The target was a GTPase, or possibly one domain of it: MSPSLSRYLKDFSAEQAPPPPVIPTISFAEEPIFADIPAEPPVDVEAERREAYAEGQEAATLELGEKHRAELEAIEATHREELEALEAKYKVEMAEQIAEKLKAIAAALGDAVSVETAKALSPIMTEELIERAVADLATLVTVAILDGEAGPITVSGPRDLFDNLSEHLGEHAELLRHVEAEDVDLTVTIGESVLVTRMSAWADSLRKVLE

The starting binder was this nanobody, numbered sequentially along its chain: QVQLVESGGGLVQAGDSLRLSCAASGRSLSGARLAWFRQAPGKEREFVAAIFWSDGSTYYADSVRGRFTISKDNAKNTVNLRMNSLKSEDTAIYYCAAIYLPPYLMNTDSSLYQYWGQGTQVTVSS

This is the structural model for those sequences.
Amino acid sequence: MSPSLSRYLKDFSAEQAPPPPVIPTISFAEEPIFADIPAEPPVDVEAERREAYAEGQEAATLELGEKHRAELEAIEATHREELEALEAKYKVEMAEQIAEKLKAIAAALGDAVSVETAKALSPIMTEELIERAVADLATLVTVAILDGEAGPITVSGPRDLFDNLSEHLGEHAELLRHVEAEDVDLTVTIGESVLVTRMSAWADSLRKVLE
Amino acid sequence: QVQLVESGGGLVQAGDSLRLSCAASGRSLSGARLAWFRQAPGKEREFVAAIFWSDGSTYYADSVRGRFTISKDNAKNTVNLRMNSLKSEDTAIYYCAAIYLPPYLMNTDSSLYQYWGQGTQVTVSS
């Protein structure tokens, strides 16, 4: 917020009166100086000048007052619009912060539940994950073979997992060539297509949840 | 049923960048793999990149690794492929595809993907 608004309001009571009409319009009085002209003009010229000056000063004061009032009304309308915009922005920012905090709370709760669940299931989940992964891999390999996927089938990975895969494939296992590798995952290459287990990536994610 | 709609294809010059987008609708993407495949004239459909919707992990073909980036936008149900340093051999029709697999499997075989988009043409001129 700018302090200049506060300062503007503080100066609102500044003097608005026009300067006094102490300097008469000399151009009318300067031209001739006739000391011998009739001593009493029918009308008091200075009195008429003072009255005209006073009327002009009053009109100028009223005009300035109207302009000042209009300026204040315009400023107040602008300030009202600015306040409404700030309120709308604040409400949006509050809602966004609440939404972000709720997401963080949900993630933290999900992590906490995940940690306790993973701790209880970790030993049996590793064996079950391996067995499910190999069984599901075998299903996908069988589908690829039956769809006429051309080319040699190479299975890279641990022998015990390869043997397990071969058991699931039955007679189709004759199409496999094993390449032993130091990996926890199996990689099956059928032509240019690749099927991979992601047990290592999933186990790493689970280990981080457990500690 | 999942409906997939690709956009962002076009003609670019070698070395340029291009961003493809795939909008998915009709079914939750929970458990889905979304992938990009491409098919050059006279060639078979080739795997490009995949993303697992649940954890955001990615897999890339060797021919595009380091040049292409696959990403997802959960709010829009979209998958994007940012292709940098494009080469003439990247010229192909790019397809968005989806499959529902367990999180412990990854698949680059196009015949196993269940849902396909119409494709968007990318042409890279020298």

Nothing here was measured; every structure and every effect on binding was predicted.

The first design combined D55Y and T108H in the binder, and the predicted verdict was weaker binding than the starting nanobody, our initial reference. Asp55, in CDR2, had only grazed the target's Arg198, while Thr108, in CDR3, had hydrogen-bonded to the backbone of target Val194 through both backbone and side chain. The variant could not be placed reliably. Histidine may have fitted that strand poorly, but neither mutation was tested alone.

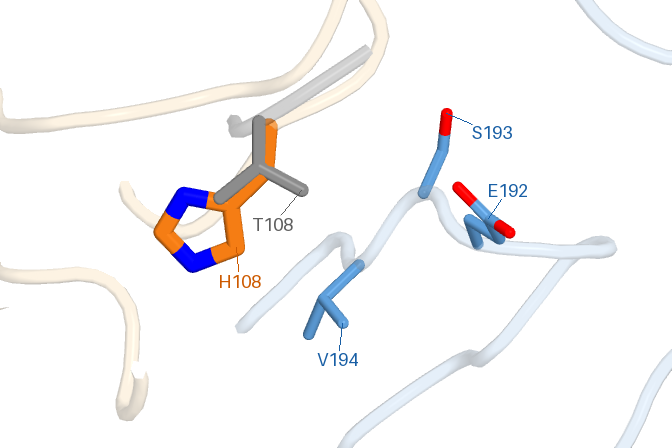
T108H, overlaid on the earlier pose near target Glu192, Ser193 and Val194, with the old side chain gray, the new one orange and target residues blue. These views use one predicted model apiece and draw its polar contacts as dashes; the discussion ignores those that don't recur across predictions.

The Y104H variant was predicted to bind less tightly than the reference. Tyr104, in CDR3, had rested against the target's Leu129, Arg132, Ala133 and Asp136, hydrogen-bonding to Asp136 and pairing backbones with Arg198. Histidine gave no dependable model; its smaller ring perhaps covered too little of that helical surface.

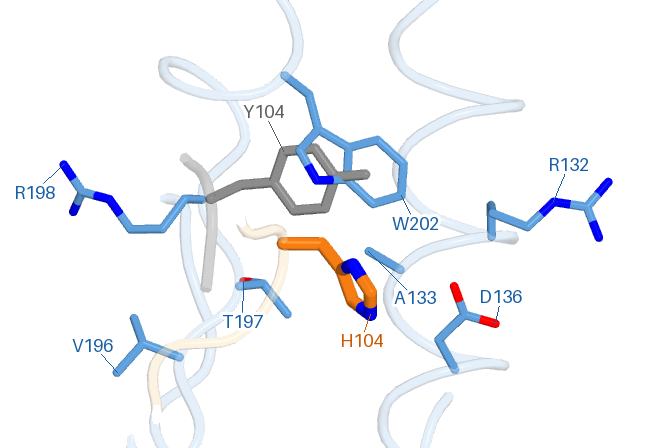
Y104H, with target residues including Arg132, Asp136 and Trp202.

Relative to the reference, N107Y made the nanobody a poorer predicted binder. Asn107, in CDR3, had leaned on Leu195 in a target strand. With tyrosine the binding arrangement was uncertain, so crowding by the large ring was only a possible explanation.

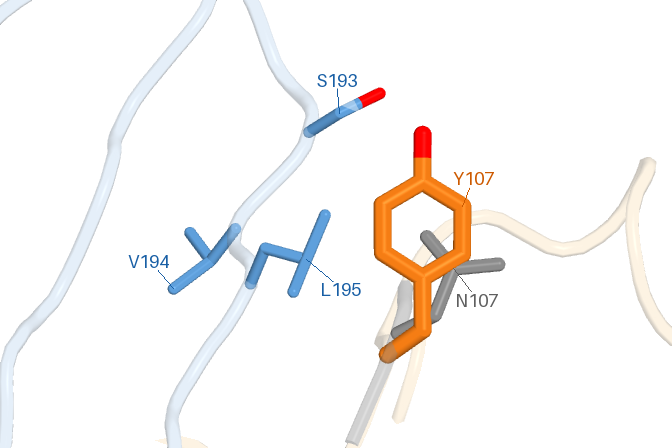
N107Y beside target Ser193, Val194 and Leu195.

For Y104G with M106F, the computed effect on binding was unfavorable. Glycine removed the ring and hydroxyl of the binder's Tyr104. Met106, in the same loop, had paired its backbone with target Val196 and touched Arg198. No trustworthy complex emerged, and the two effects could not be separated.

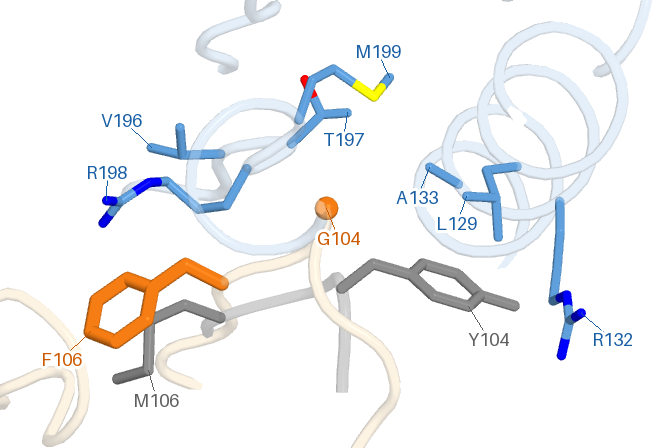
Y104G and M106F, with target residues including Ala133, Val196 and Arg198.

Y104L was expected to weaken the complex. Leucine kept the binder's position 104 hydrophobic, but had neither a flat ring nor a hydroxyl to offer the target's Asp136. Its placement was unresolved, though the result suggested that hydrophobicity alone was insufficient.

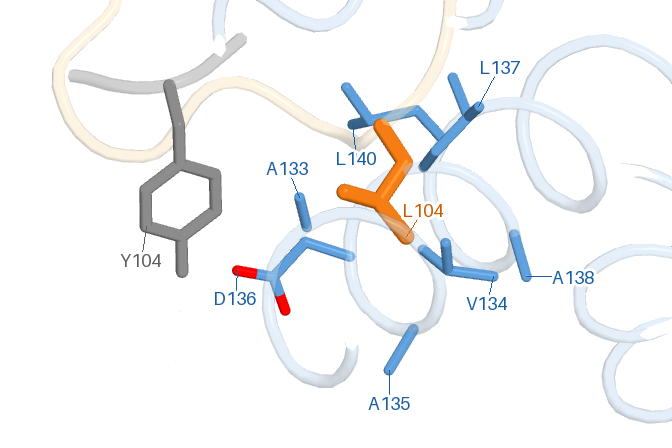
Y104L, overlaid on the earlier pose near target Ala133, Asp136 and Leu137.

On P102R, the predicted verdict was that binding worsened. Pro102, in CDR3, had only brushed the target's Asp136, and the variant had no reliable pose, so contacts explained little. Proline restricts the backbone, and may have held the neighboring loop residues in shape.

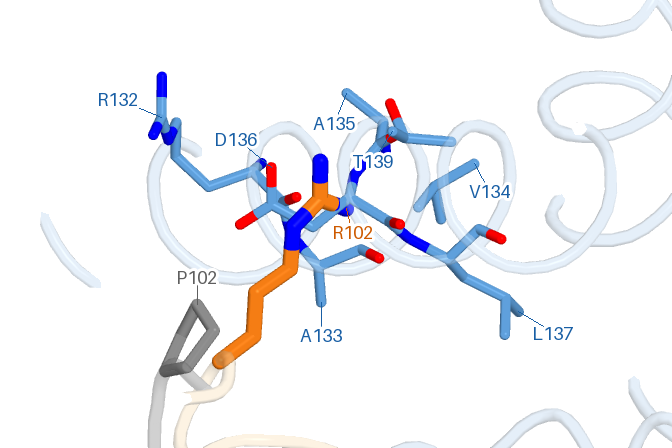
P102R, overlaid on the earlier pose near target Arg132, Asp136 and Thr139.

The N107V variant was predicted to bind far more tightly than the reference, and took its place. Like asparagine, the binder's Val107 lay against target Leu195, so the partner stayed the same while the chemistry changed. Valine is compact, nonpolar and inclined toward extended backbones. It plausibly suited both the leucine and the strand pairing on either side, without the bulk of tyrosine.

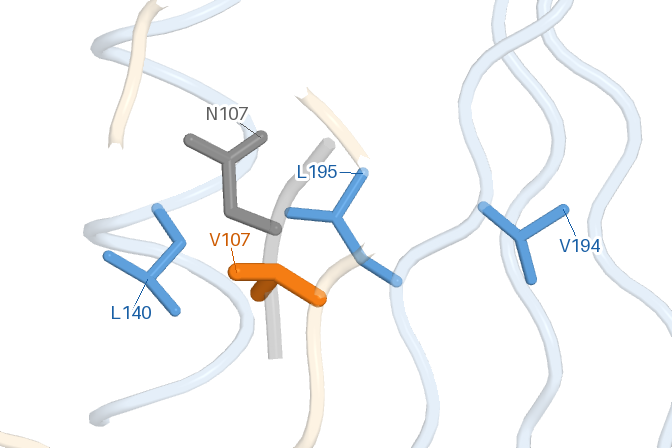
N107V beside target Leu140, Val194 and Leu195.

Against this new reference, Y104E made a far poorer predicted binder. The binder's Tyr104 had retained its earlier contacts and also reached target Trp202. Glutamate yielded no credible pose. It probably cost the aromatic packing while bringing a negative charge close to the target's Asp136.

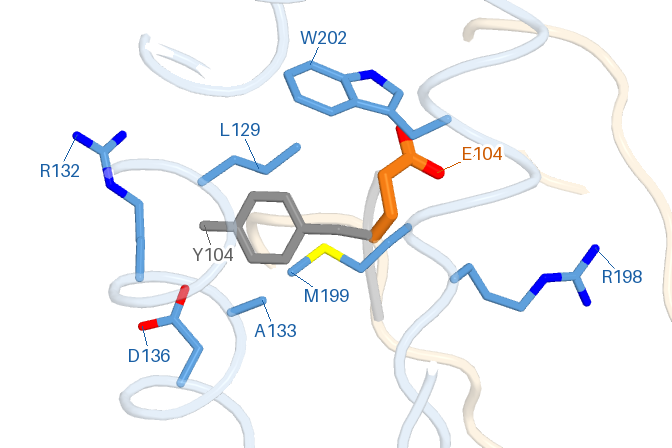
Y104E, overlaid on the earlier pose near target Arg132, Asp136 and Trp202.

The computed effect of D109S on binding was favorable. Asp109, in CDR3, had touched target Ser193 but sat near the similarly charged Glu149. Serine hydrogen-bonded to that glutamate, and the binder's Ser111 gained a bond to it too. Repulsion had apparently given way to attraction, and D109S joined N107V in the reference.

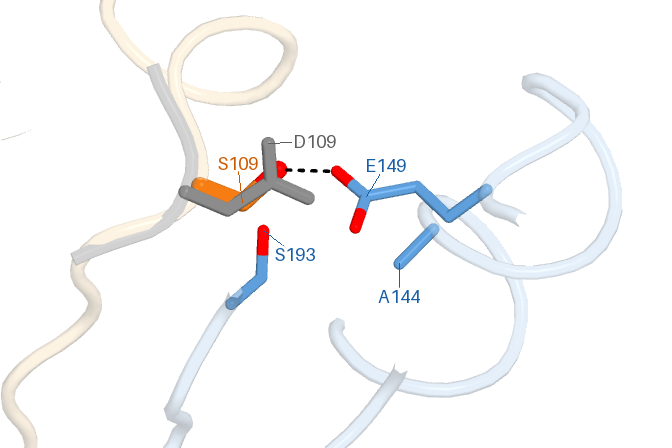
D109S beside target Ala144, Glu149 and Ser193.

Y104W was expected to loosen the complex. Tryptophan kept the hydrogen bonds to target Asp136 and Arg198 and the contact with Ala133, but exchanged packing against Asp136, Met199 and Trp202 for Leu129 and Arg132. Elsewhere, the binder's Thr58 and Ser109 gained hydrogen bonds to target Arg198 and Ser193, respectively, while its Ser111 lost the bond to target Glu149. The larger ring seemingly fitted less well, despite those new bonds.

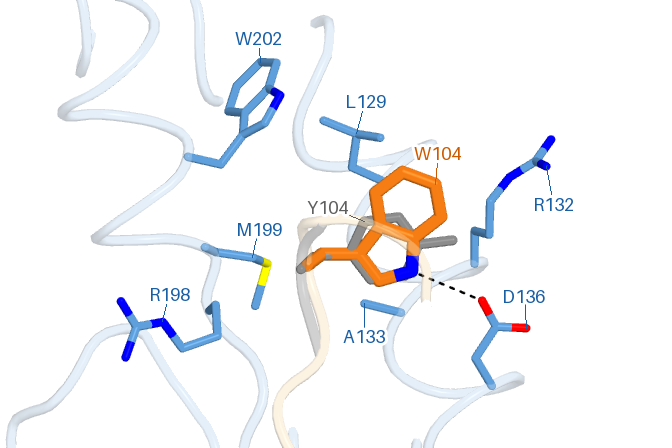
Y104W, with target residues including Leu129, Asp136 and Trp202.

For L105R, the predicted verdict was much weaker binding. Leu105, in CDR3, had nestled between Asp136 and Leu137 on the target's helix and Thr197 on its strand. The arginine variant could not be positioned with confidence. A long, charged side chain was probably hard to bury there, even beside an aspartate.

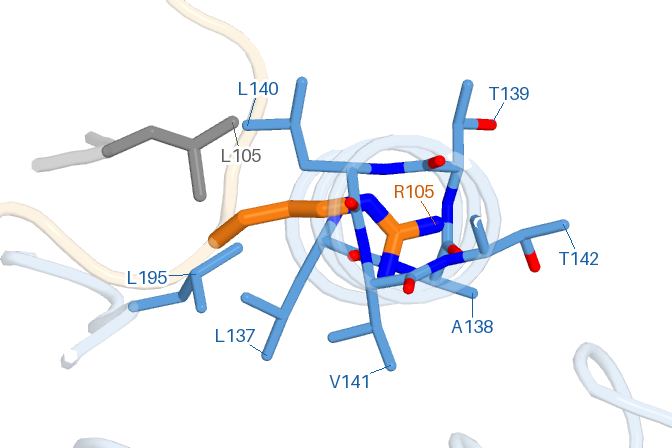
L105R, overlaid on the earlier pose near target Leu137, Leu140 and Leu195.

The design carrying P103D and T108L was predicted to bind far less tightly than the reference. In CDR3, Pro103 had rested on target Trp202, and Thr108 had hydrogen-bonded to the backbone of target Val194. No convincing arrangement was found. Losing either the proline ring or the threonine hydroxyl could have been responsible, as could the added charge.

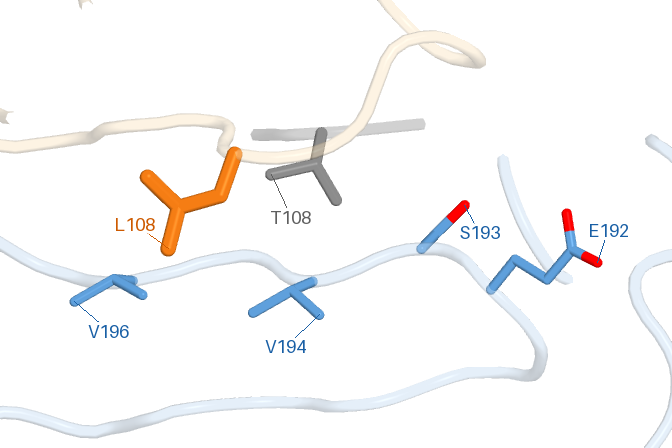
T108L beside target Glu192, Ser193, Val194 and Val196.

Relative to the reference, F52V with S57E made a far better predicted binder. In the reference's CDR2, Phe52 had lacked any persistent contact, and Ser57 had only skimmed the target's Arg198. Now the binder shifted, Val52 settled against that arginine, and Glu57 formed a salt bridge with it. The smaller valine may have made room for the charge pair, but neither mutation could be credited alone. Both were carried forward.

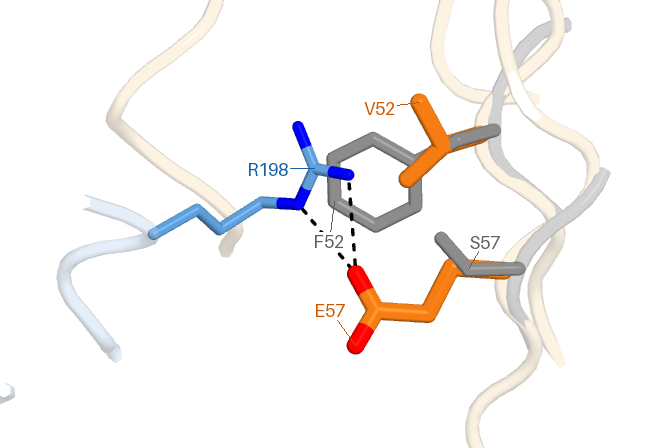
F52V and S57E beside target Arg198, with the old binder overlaid on the new pose.

The computed effect of Y115Q was essentially neutral, and the reference stayed. Neither tyrosine nor glutamine at this CDR3 position made lasting contact with the target, which probably explained the indifference.

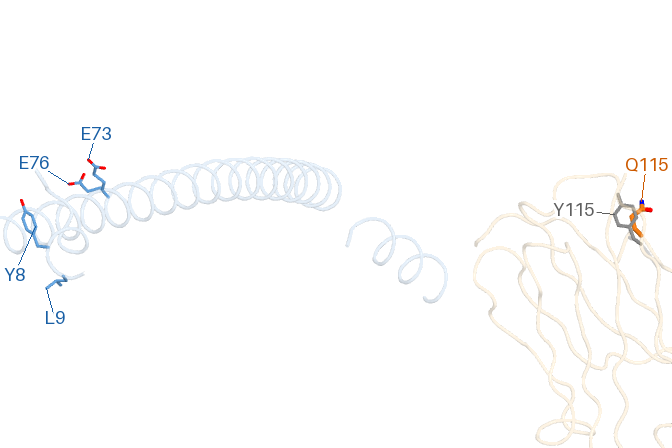
Y115Q, with target Tyr8, Leu9, Glu73 and Glu76.

Y115M was expected to leave binding about unchanged. Methionine made no consistent contact either. The pose moved and the binder's Ser111 came against target Asp147, but without evident benefit, so the mutation was not kept.

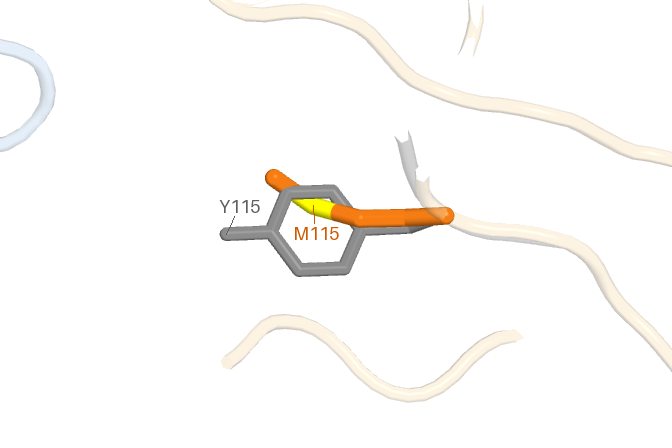
Y115M, with the old binder overlaid on the new pose and no target residue near enough to draw.

On R27Q, the predicted verdict was that binding held roughly steady. This CDR1 position had no stable target contact with either side chain, so its charge seemed to matter little. The binder's Ser111 again picked up target Asp147, and the reference was retained.

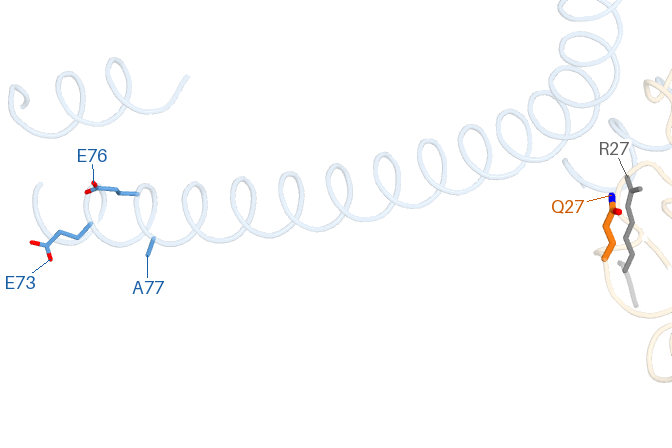
R27Q, with target Glu73, Glu76 and Ala77.

The M106V variant was predicted to bind far more weakly than the reference. The binder's Val106 preserved the backbone bond to target Val196 and the contact with Arg198, but lost methionine's packing against Val196. Valine probably lacked the reach, although that loss may not have explained so large a drop. The side chain that had suited position 107 fared badly just one residue away.

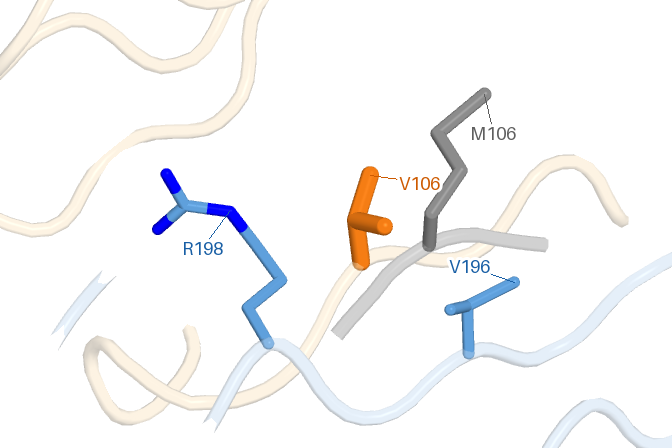
M106V beside target Val196 and Arg198.

The best design overall therefore carried F52V, S57E, N107V and D109S. It had a confidently modelled interface and was predicted to bind far better than the starting nanobody.

Its sequence was: QVQLVESGGGLVQAGDSLRLSCAASGRSLSGARLAWFRQAPGKEREFVAAIVWSDGETYYADSVRGRFTISKDNAKNTVNLRMNSLKSEDTAIYYCAAIYLPPYLMVTSSSLYQYWGQGTQVTVSS

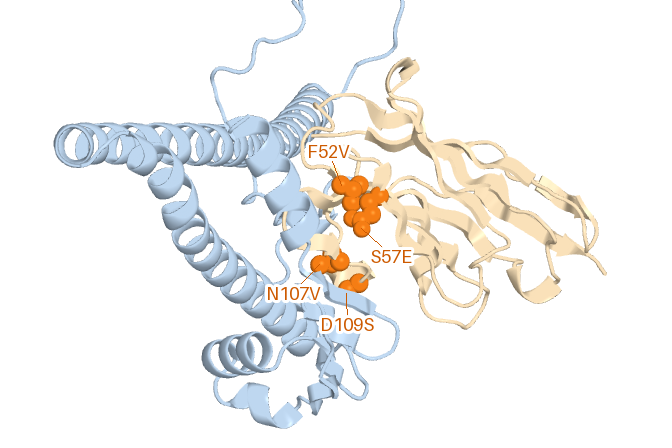
The whole final complex, with the target pale blue, the binder pale orange and side chains that differ from the start as orange spheres.

So what did this target want from a binder? The predictions favored a CDR3 whose backbone paired with the target's Val194, Val196 and Arg198. Along that loop, they favored tyrosine at 104, with its ring and hydroxyl against the target helix; leucine at 105; the long methionine at 106; and a compact, nonpolar valine at 107 against target Leu195. The binder's Pro103 and Thr108 looked worth keeping, though neither was changed alone.

Around that core, the predictions favored matching the target's charges: neutral hydrogen-bond donors at binder positions 109 and 111 facing target Glu149, and the binder's Val52 with the salt-bridging Asp55 and Glu57 around target Arg198. The mutations at binder positions 27 and 115 offered little. The changes to avoid in the binder were replacing Tyr104, putting arginine at 102 or 105, shortening Met106, placing a bulky ring at 107, and setting a negative charge beside the target's Glu149.